# Mutational analysis of an antibody Fv against a Niabella histidine kinase

The site on this Niabella histidine kinase posed a problem of mixed chemistry. Its helices and loops placed aliphatic and aromatic side chains among charged and amide groups, so a binder had to cover nonpolar surface without stranding polar atoms away from water or a partner. All structures and binding outcomes reported here were computed, not measured.

Target sequence: MKSSFFEYNSASPSPTRPLKTLVIDDESDMYYLLRNILKQRGIEALFAGSIEEGLQVLEANPDTFLVFLDNRLPDGLGFQCISLLKEITAVTVVMMTAYDTSYDRKMALNNGADDFIGKPFTKETILKMIDQTLLQRTS

Starting Fv: VH: EVQLVESGGGLVQPGGSLRLSCAASGYTGDVDDLNWVRQAPGKGLEWMGWIMEIFGSAIYADSVKGRFTFSLDTSKSTAYLQMNSLRAEDTAVYYCARIDFSLQRSYWGQGTLVTVSS VL: DIQMTQSPSSLSASVGDRVTITCKASQNVFKLLAWYQQKPGKAPKALIYSASKLASGVPYRFSGSGSGTDFTLTISSLQPEDFATYYCQQGFGFTFTFGQGTKVEIK

This is the structural model for those sequences.
Amino acid sequence: MKSSFFEYNSASPSPTRPLKTLVIDDESDMYYLLRNILKQRGIEALFAGSIEEGLQVLEANPDTFLVFLDNRLPDGLGFQCISLLKEITAVTVVMMTAYDTSYDRKMALNNGADDFIGKPFTKETILKMIDQTLLQRTS
Amino acid sequence: EVQLVESGGGLVQPGGSLRLSCAASGYTGDVDDLNWVRQAPGKGLEWMGWIMEIFGSAIYADSVKGRFTFSLDTSKSTAYLQMNSLRAEDTAVYYCARIDFSLQRSYWGQGTLVTVSS
Amino acid sequence: DIQMTQSPSSLSASVGDRVTITCKASQNVFKLLAWYQQKPGKAPKALIYSASKLASGVPYRFSGSGSGTDFTLTISSLQPEDFATYYCQQGFGFTFTFGQGTKVEIK
């Protein structure tokens, strides 16, 4: 039986919390849909129903790696607030829109979003995006 | 290079109507939003409103709501400002602008003068 | 609509002076605040975005600060080309209102 005193002095990393995302959308049905999808990867989904709430939640959770951002919110336009989100933490911002057109994709990317998802989306689309984002973080 | 050119300004009598155009060039893809800003002689800048294709409608400042209508023809990369029931206090230089706080940039036209007088 | 109040409305200054202009929002606009310079007969030119970020090509004597409701534009050493009118503009919410402007005149 080996002595534990010689092996224990290195600082071990604490167990990490589950990875976090934030859904900023005024429709709670969107949050529940995304939460159920993300649960398949063991990923926590936080919710904010407005831009102001989203900024507050992100400030309290700076380990959030991805924000799903709707472009029309009760207190403003989501794409204009992308810079505010990114100043809080290094976060991937994915815009969500009800229209899946080349115009909407260009609009999202031109305003500094990292990616874009049209509504309605599939579980497969969300999981592929998550997997790709996580791969970029660990590479 | 992004360029915005306003046109259609001129002299009009009170109660009259006028339509301004804002032609855009140098964009990657279609023009998708524009702001209208005016400045009365010797006065400050007044934001009049914004039209965005993604919303299918415009947002108007209270001062112009009901009398002015924004529209966007993405096939022509042109925005329009229809002004009705014009008043002397609508005399101003009218600018169209793309203002983007998220990308930290703005593009402004040179302005077109509208004069409302008898 | 969010109201933006600038002060002073005008000021007289000499070349080399430090100039400070303030802007107050009627509600929280976070850092979504821009500063513009306008010379007679010209369209406005952006100086500062996001309350403190210098626009491309703008001299370092211009600086901005603030967050929330209270914002400041500073010109550290006024130059002859800086005599102009300055405007703040907020970009939060659905309306993007300007302050009333501050005219900087040669003393």

Binder residues are labelled heavy or light and numbered sequentially along each chain, not by an antibody scheme. Each round was built on, and compared with, the best design so far, called the parent.

## Round 1: heavy V31I

Heavy V31I, in CDR-H1, brought a predicted gain in complex formation. Neither valine nor the larger isoleucine contacted the target steadily. Elsewhere, heavy R105 gained a hydrogen bond to the backbone of target N110, while heavy D32 lost its packing and backbone hydrogen bond with target Y103. The benefit was therefore probably indirect, perhaps through a shift in the loops. This variant became the parent.

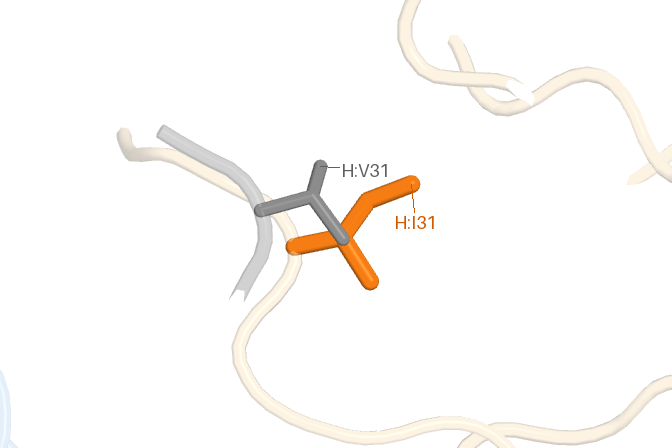
Heavy V31I, with the old side chain gray and the new one orange; target residues, otherwise blue, are too distant to appear. These views use one predicted model apiece and draw its polar contacts as dashes; some don't hold up in repeat predictions, and the text doesn't count them.

## Round 2: heavy G29N

Once heavy G29N was in the sequence, predicted affinity was far lower. The CDR-H1 glycine had only grazed target K106, and asparagine found no steady partner. So small a change in contacts did not explain the loss, and the parent was kept.

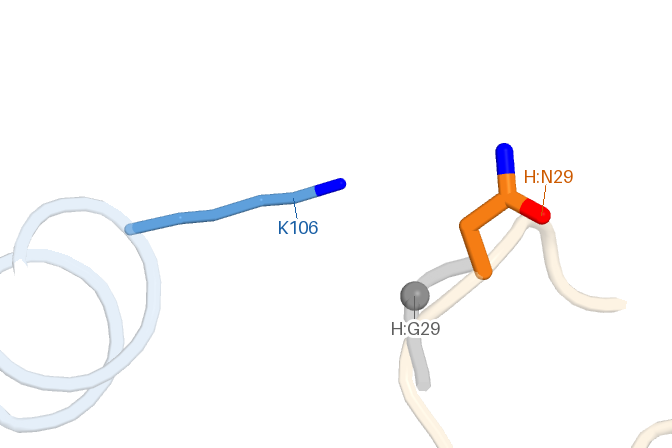
Heavy G29N with target K106.

## Round 3: heavy G29L and M52L, light F94Y

Following heavy G29L, heavy M52L and light F94Y, modelled binding was greatly reduced. Heavy L29 had no steady contact, and heavy position 52, in CDR-H2, switched from target F79 to L77. In CDR-L3, the tyrosine hydrogen-bonded to the backbone of target L73 and G76, and still lay against G76 and L77 but no longer P74.

Heavy D32 regained target Y103, and the light G91 backbone bonded to target Q80, but heavy W50 left target F79 and heavy R105 lost its bond to target N110. The new hydrogen bonds evidently did not offset the costs, which this round could not assign to one mutation. None was retained.

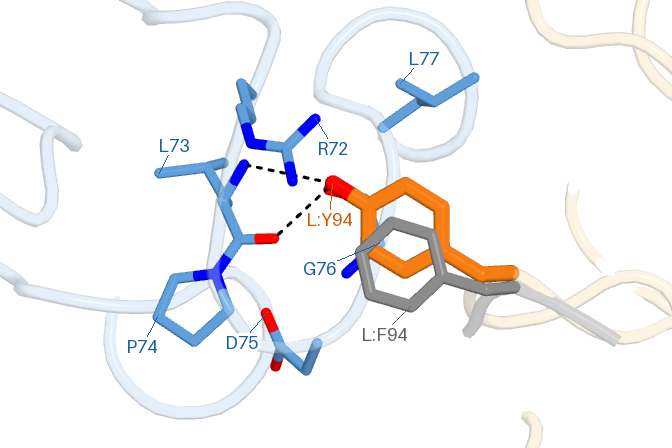
Light F94Y beside the target loop from R72 to L77.

## Round 4: heavy G29L

Heavy G29L alone seemed to hurt predicted binding severely. The glycine had brushed target K106, whereas the variant could not be placed reliably on the target. With both asparagine and leucine poorly tolerated, CDR-H1 in this parent may have depended on glycine's small size or flexibility. Glycine stayed.

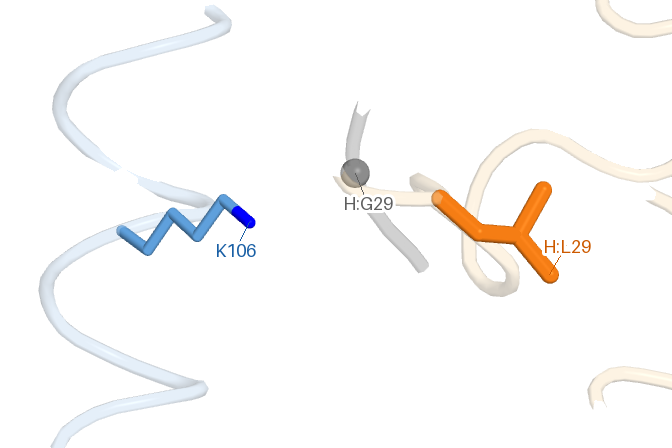
Heavy G29L with target K106.

## Round 5: heavy F55V and R105E, light F30L

Introduced together, heavy F55V, heavy R105E and light F30L badly compromised computed affinity. In the parent, heavy F55 (CDR-H2) rested on target L77, heavy R105 (CDR-H3) hydrogen-bonded to target N111 and the N110 backbone, and light F30 (CDR-L1) covered target E52, L55 and L84. No dependable complex emerged. Losing either ring, or replacing a hydrogen-bond donor with a carboxylate, could have been responsible, and the set was discarded.

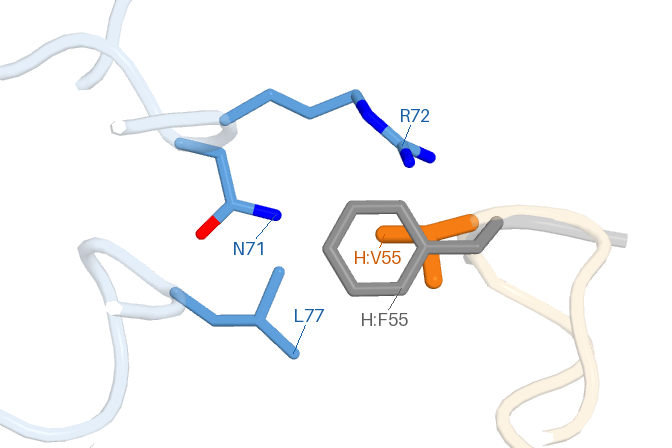
Heavy F55V with target N71, R72 and L77.

## Round 6: heavy F55Y and F101Q, light N28K

The combination of heavy F55Y, heavy F101Q and light N28K was predicted to be strongly affinity-reducing. It added a hydroxyl to the ring on target L77, removed a CDR-H3 ring that skimmed target Q80, and put a positive charge in CDR-L1 near target E52. Although that charge looked complementary, the variant's position was too uncertain to show a pairing or locate the fault. The parent stood.

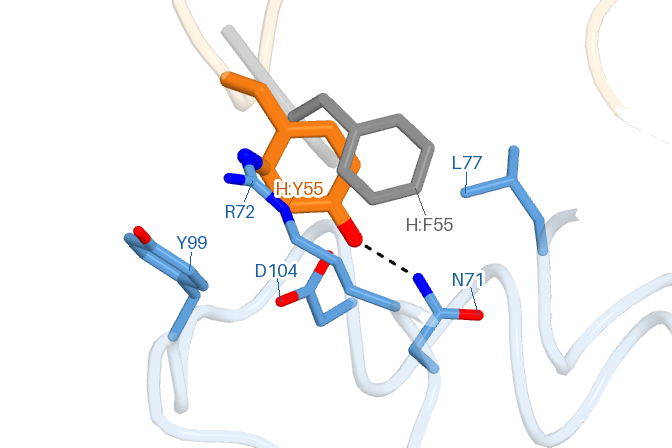
Heavy F55Y with target N71, R72, L77, Y99 and D104.

## Round 7: heavy F55S

Heavy F55S caused a large predicted loss in complex formation and was dropped. No trustworthy arrangement of the complex remained. Small, polar serine probably could not replace the nonpolar surface that phenylalanine had laid against target L77.

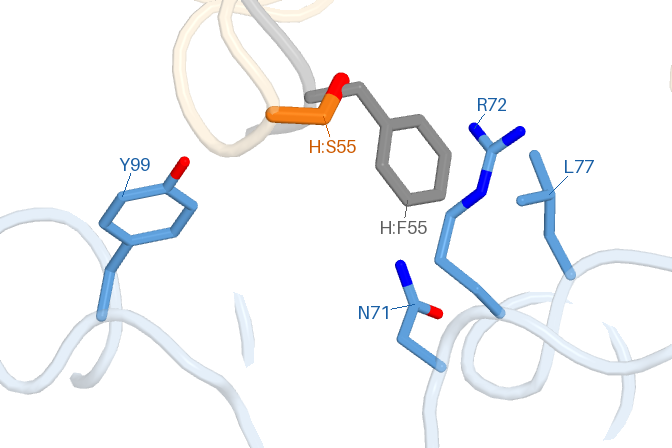
Heavy F55S with target N71, R72, L77 and Y99.

## Round 8: heavy D32Q and S102D, light G91S

With heavy D32Q, heavy S102D and light G91S in place, expected affinity was much lower. Heavy S102, in CDR-H3, had hydrogen-bonded to target S83 and the Q80 backbone. Heavy D32 had only marginal contact with target M107 and N111, as did light G91 with target Q80. Aspartate lacks serine's donor hydroxyl, a plausible cost, but the mutations were not separated and the new contacts were unresolved. All were rejected.

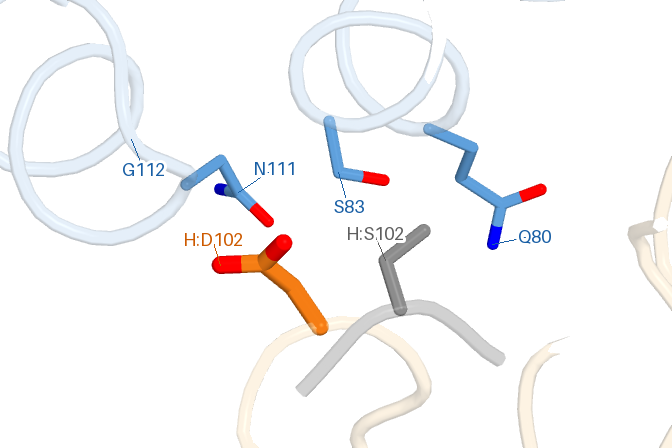
Heavy S102D laid onto the parent's pose, with target Q80, S83, N111 and G112.

## Round 9: heavy D30N, D32G and I54L

After heavy D30N, D32G and I54L, predicted binding was essentially unaltered. Heavy N30 settled against target Y103 and M107, where aspartate had only brushed Y103 and K106. Heavy G32 kept a faint contact with target M107, and heavy L54, in CDR-H2, reached target D104 and F116 as well as M107. Broader packing and the removal of two negative charges brought no net advantage, so the parent was kept.

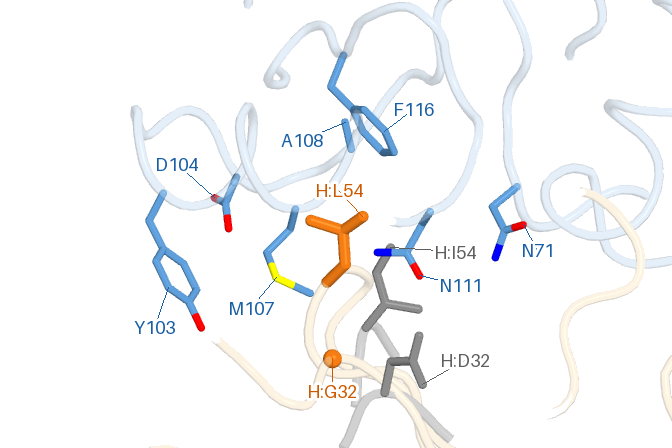
Heavy I54L and D32G with target residues including Y103, D104, M107 and F116.

## Round 10: heavy F55I and S102V, light N28H

Heavy F55I, heavy S102V and light N28H together appeared very harmful to modelled binding. The variant had no credible placement and was set aside. Isoleucine kept hydrophobicity but not the flat ring that had met target L77, while valine could not reproduce serine's side-chain hydrogen bonding near target Q80 and S83. Either may have mattered, as may the histidine at the tenuous contact with target E52.

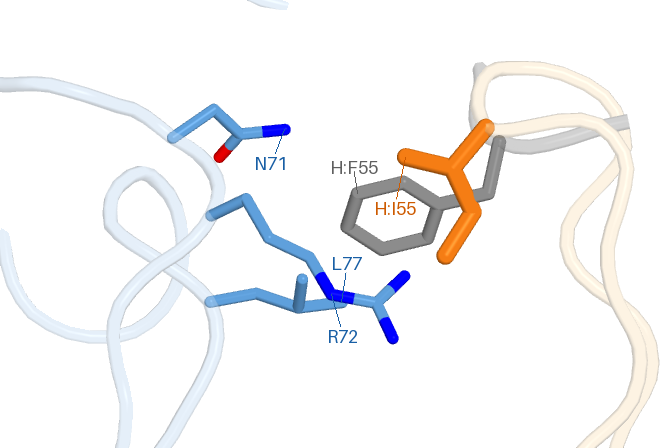
Heavy F55I with target N71, R72 and L77.

## Round 11: heavy F55W

Introduced alone, heavy F55W sharply compromised predicted affinity and was not retained. The complex was too poorly defined to show what replaced the contact with target L77. Taken with serine, the bulkier tryptophan suggested that this position required a particular size and shape, not merely an aromatic ring.

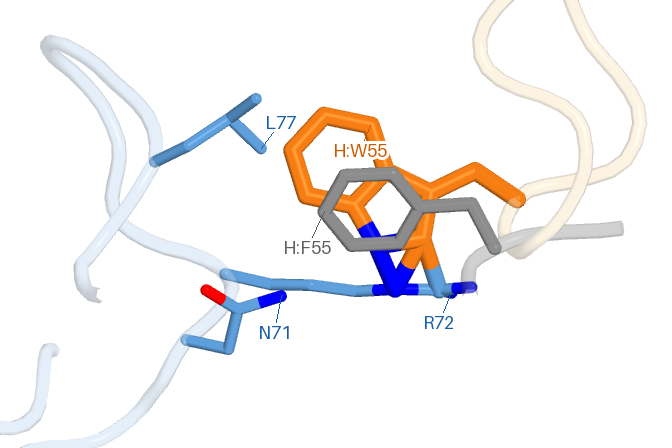
Heavy F55W with target N71, R72 and L77.

## Round 12: heavy S102P, light F92V and F94Y

Heavy S102P with light F92V and F94Y was computed to be severely affinity-reducing. In the parent's CDR-L3, light F92 lay against target I51, D75 and C81, and light F94 against target P74, G76 and L77. Valine offered less surface, and proline removed a hydroxyl while constraining CDR-H3. Without a reliable pose, these remained possible causes. Light F94Y, as in round 3, could not be judged separately. The parent was unchanged.

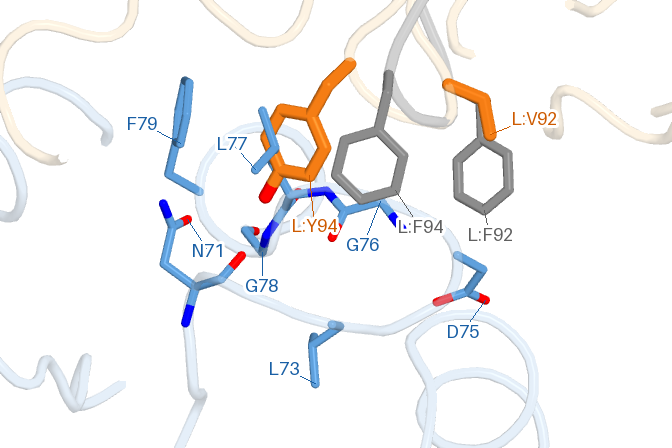
Light F94Y and F92V laid onto the parent's pose, with target residues including L73, D75, G76 and L77.

## Round 13: heavy D33V, W50F and S57E

Heavy D33V, W50F and S57E produced a predicted gain in complex formation. In CDR-H2, heavy E57 formed a salt bridge with target R72, where serine had lacked a steady partner, and the smaller heavy F50 preserved the packing on target L77 and F79. Heavy position 33, in CDR-H1, made no steady contact before or after. The charge pair was the most visible explanation, although it was not isolated. All three mutations entered the new parent.

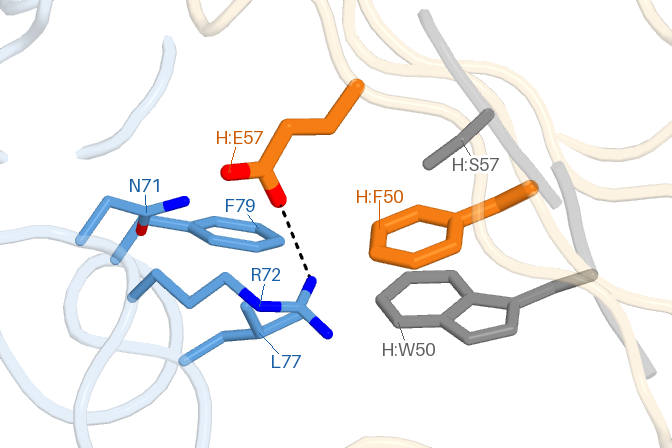
Heavy W50F and S57E with target N71, R72, L77 and F79.

## Round 14: heavy F55D

Once heavy F55D was present, expected affinity was lower. In this parent the ring lay against target N71, M95 and T97, whereas aspartate held no steady contact. Heavy F50 and M52 also lost target F79, and light L32 lost target Q80, although heavy R105 gained a hydrogen bond to target N111. The phenylalanine, which was kept, seemed to help seat the surrounding interface.

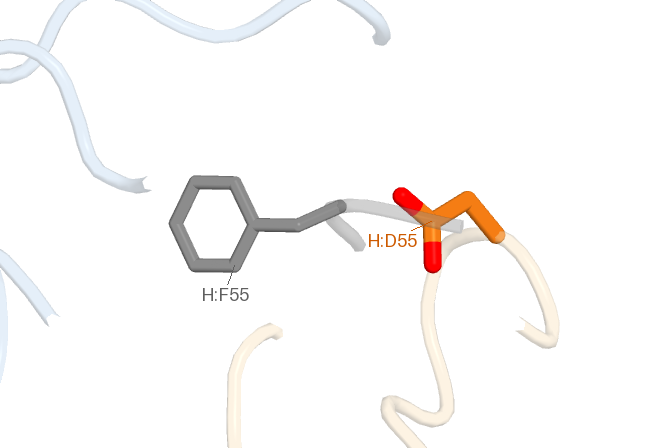
Heavy F55D, with the parent laid onto the new pose and no target residue near enough to draw.

## Round 15: heavy G29L

Heavy G29L now seemed to matter little for predicted binding. Neither residue contacted the target steadily, and packing on target M107 passed from heavy D32 to heavy I31. The contrast with round 4 suggested that the need for glycine depended on the surrounding sequence. The mutation was not adopted.

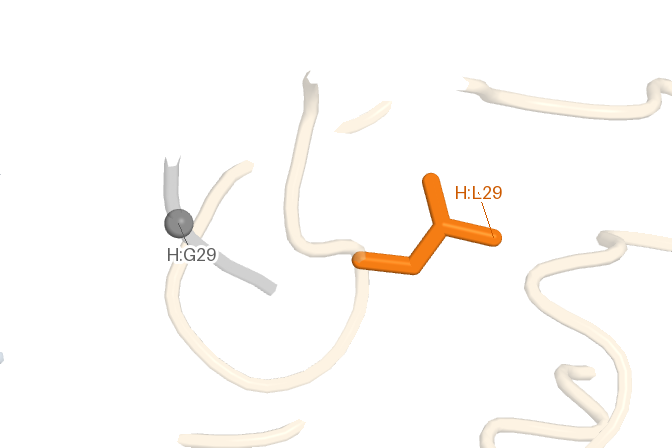
Heavy G29L, with the parent superimposed on the new pose and all target residues too far away to appear.

## Final design

The round 13 variant, carrying heavy V31I, D33V, W50F and S57E, was best overall. It was predicted to bind far better than the starting Fv, and its interface was modelled with moderate confidence.

Final Fv: VH: EVQLVESGGGLVQPGGSLRLSCAASGYTGDIDVLNWVRQAPGKGLEWMGFIMEIFGEAIYADSVKGRFTFSLDTSKSTAYLQMNSLRAEDTAVYYCARIDFSLQRSYWGQGTLVTVSS VL: DIQMTQSPSSLSASVGDRVTITCKASQNVFKLLAWYQQKPGKAPKALIYSASKLASGVPYRFSGSGSGTDFTLTISSLQPEDFATYYCQQGFGFTFTFGQGTKVEIK

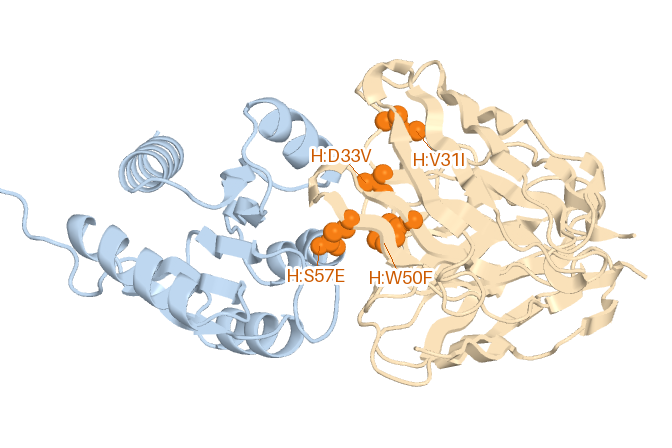
The final complex, with the target pale blue, the binder pale orange and side chains differing from the start as orange spheres.

## What the predictions favored

The predictions favored aromatic packing supported by polar contacts. The clearest preference was for phenylalanine at heavy 55, where serine, aspartate and tryptophan each did worse alone. Heavy F50 and M52 covered target F79, while light F30, F92 and F94 spanned the target's I51–L55 stretch, P74–L77 loop and L84. Those light-chain rings were changed only in combinations, so their individual importance remained uncertain.

The favored polar groups were a carboxylate at heavy 57 facing target R72, a small hydroxyl at heavy 102 for target S83, and a donor at heavy 105 for the target N110 backbone, again without separate tests. Isoleucine was preferred to valine at heavy 31 despite lacking steady contact. The predictions argued against resizing or charging heavy F55, against combinations that stripped interface rings or CDR-H3 donors, and against assuming that a loop glycine with little contact could be replaced in any background.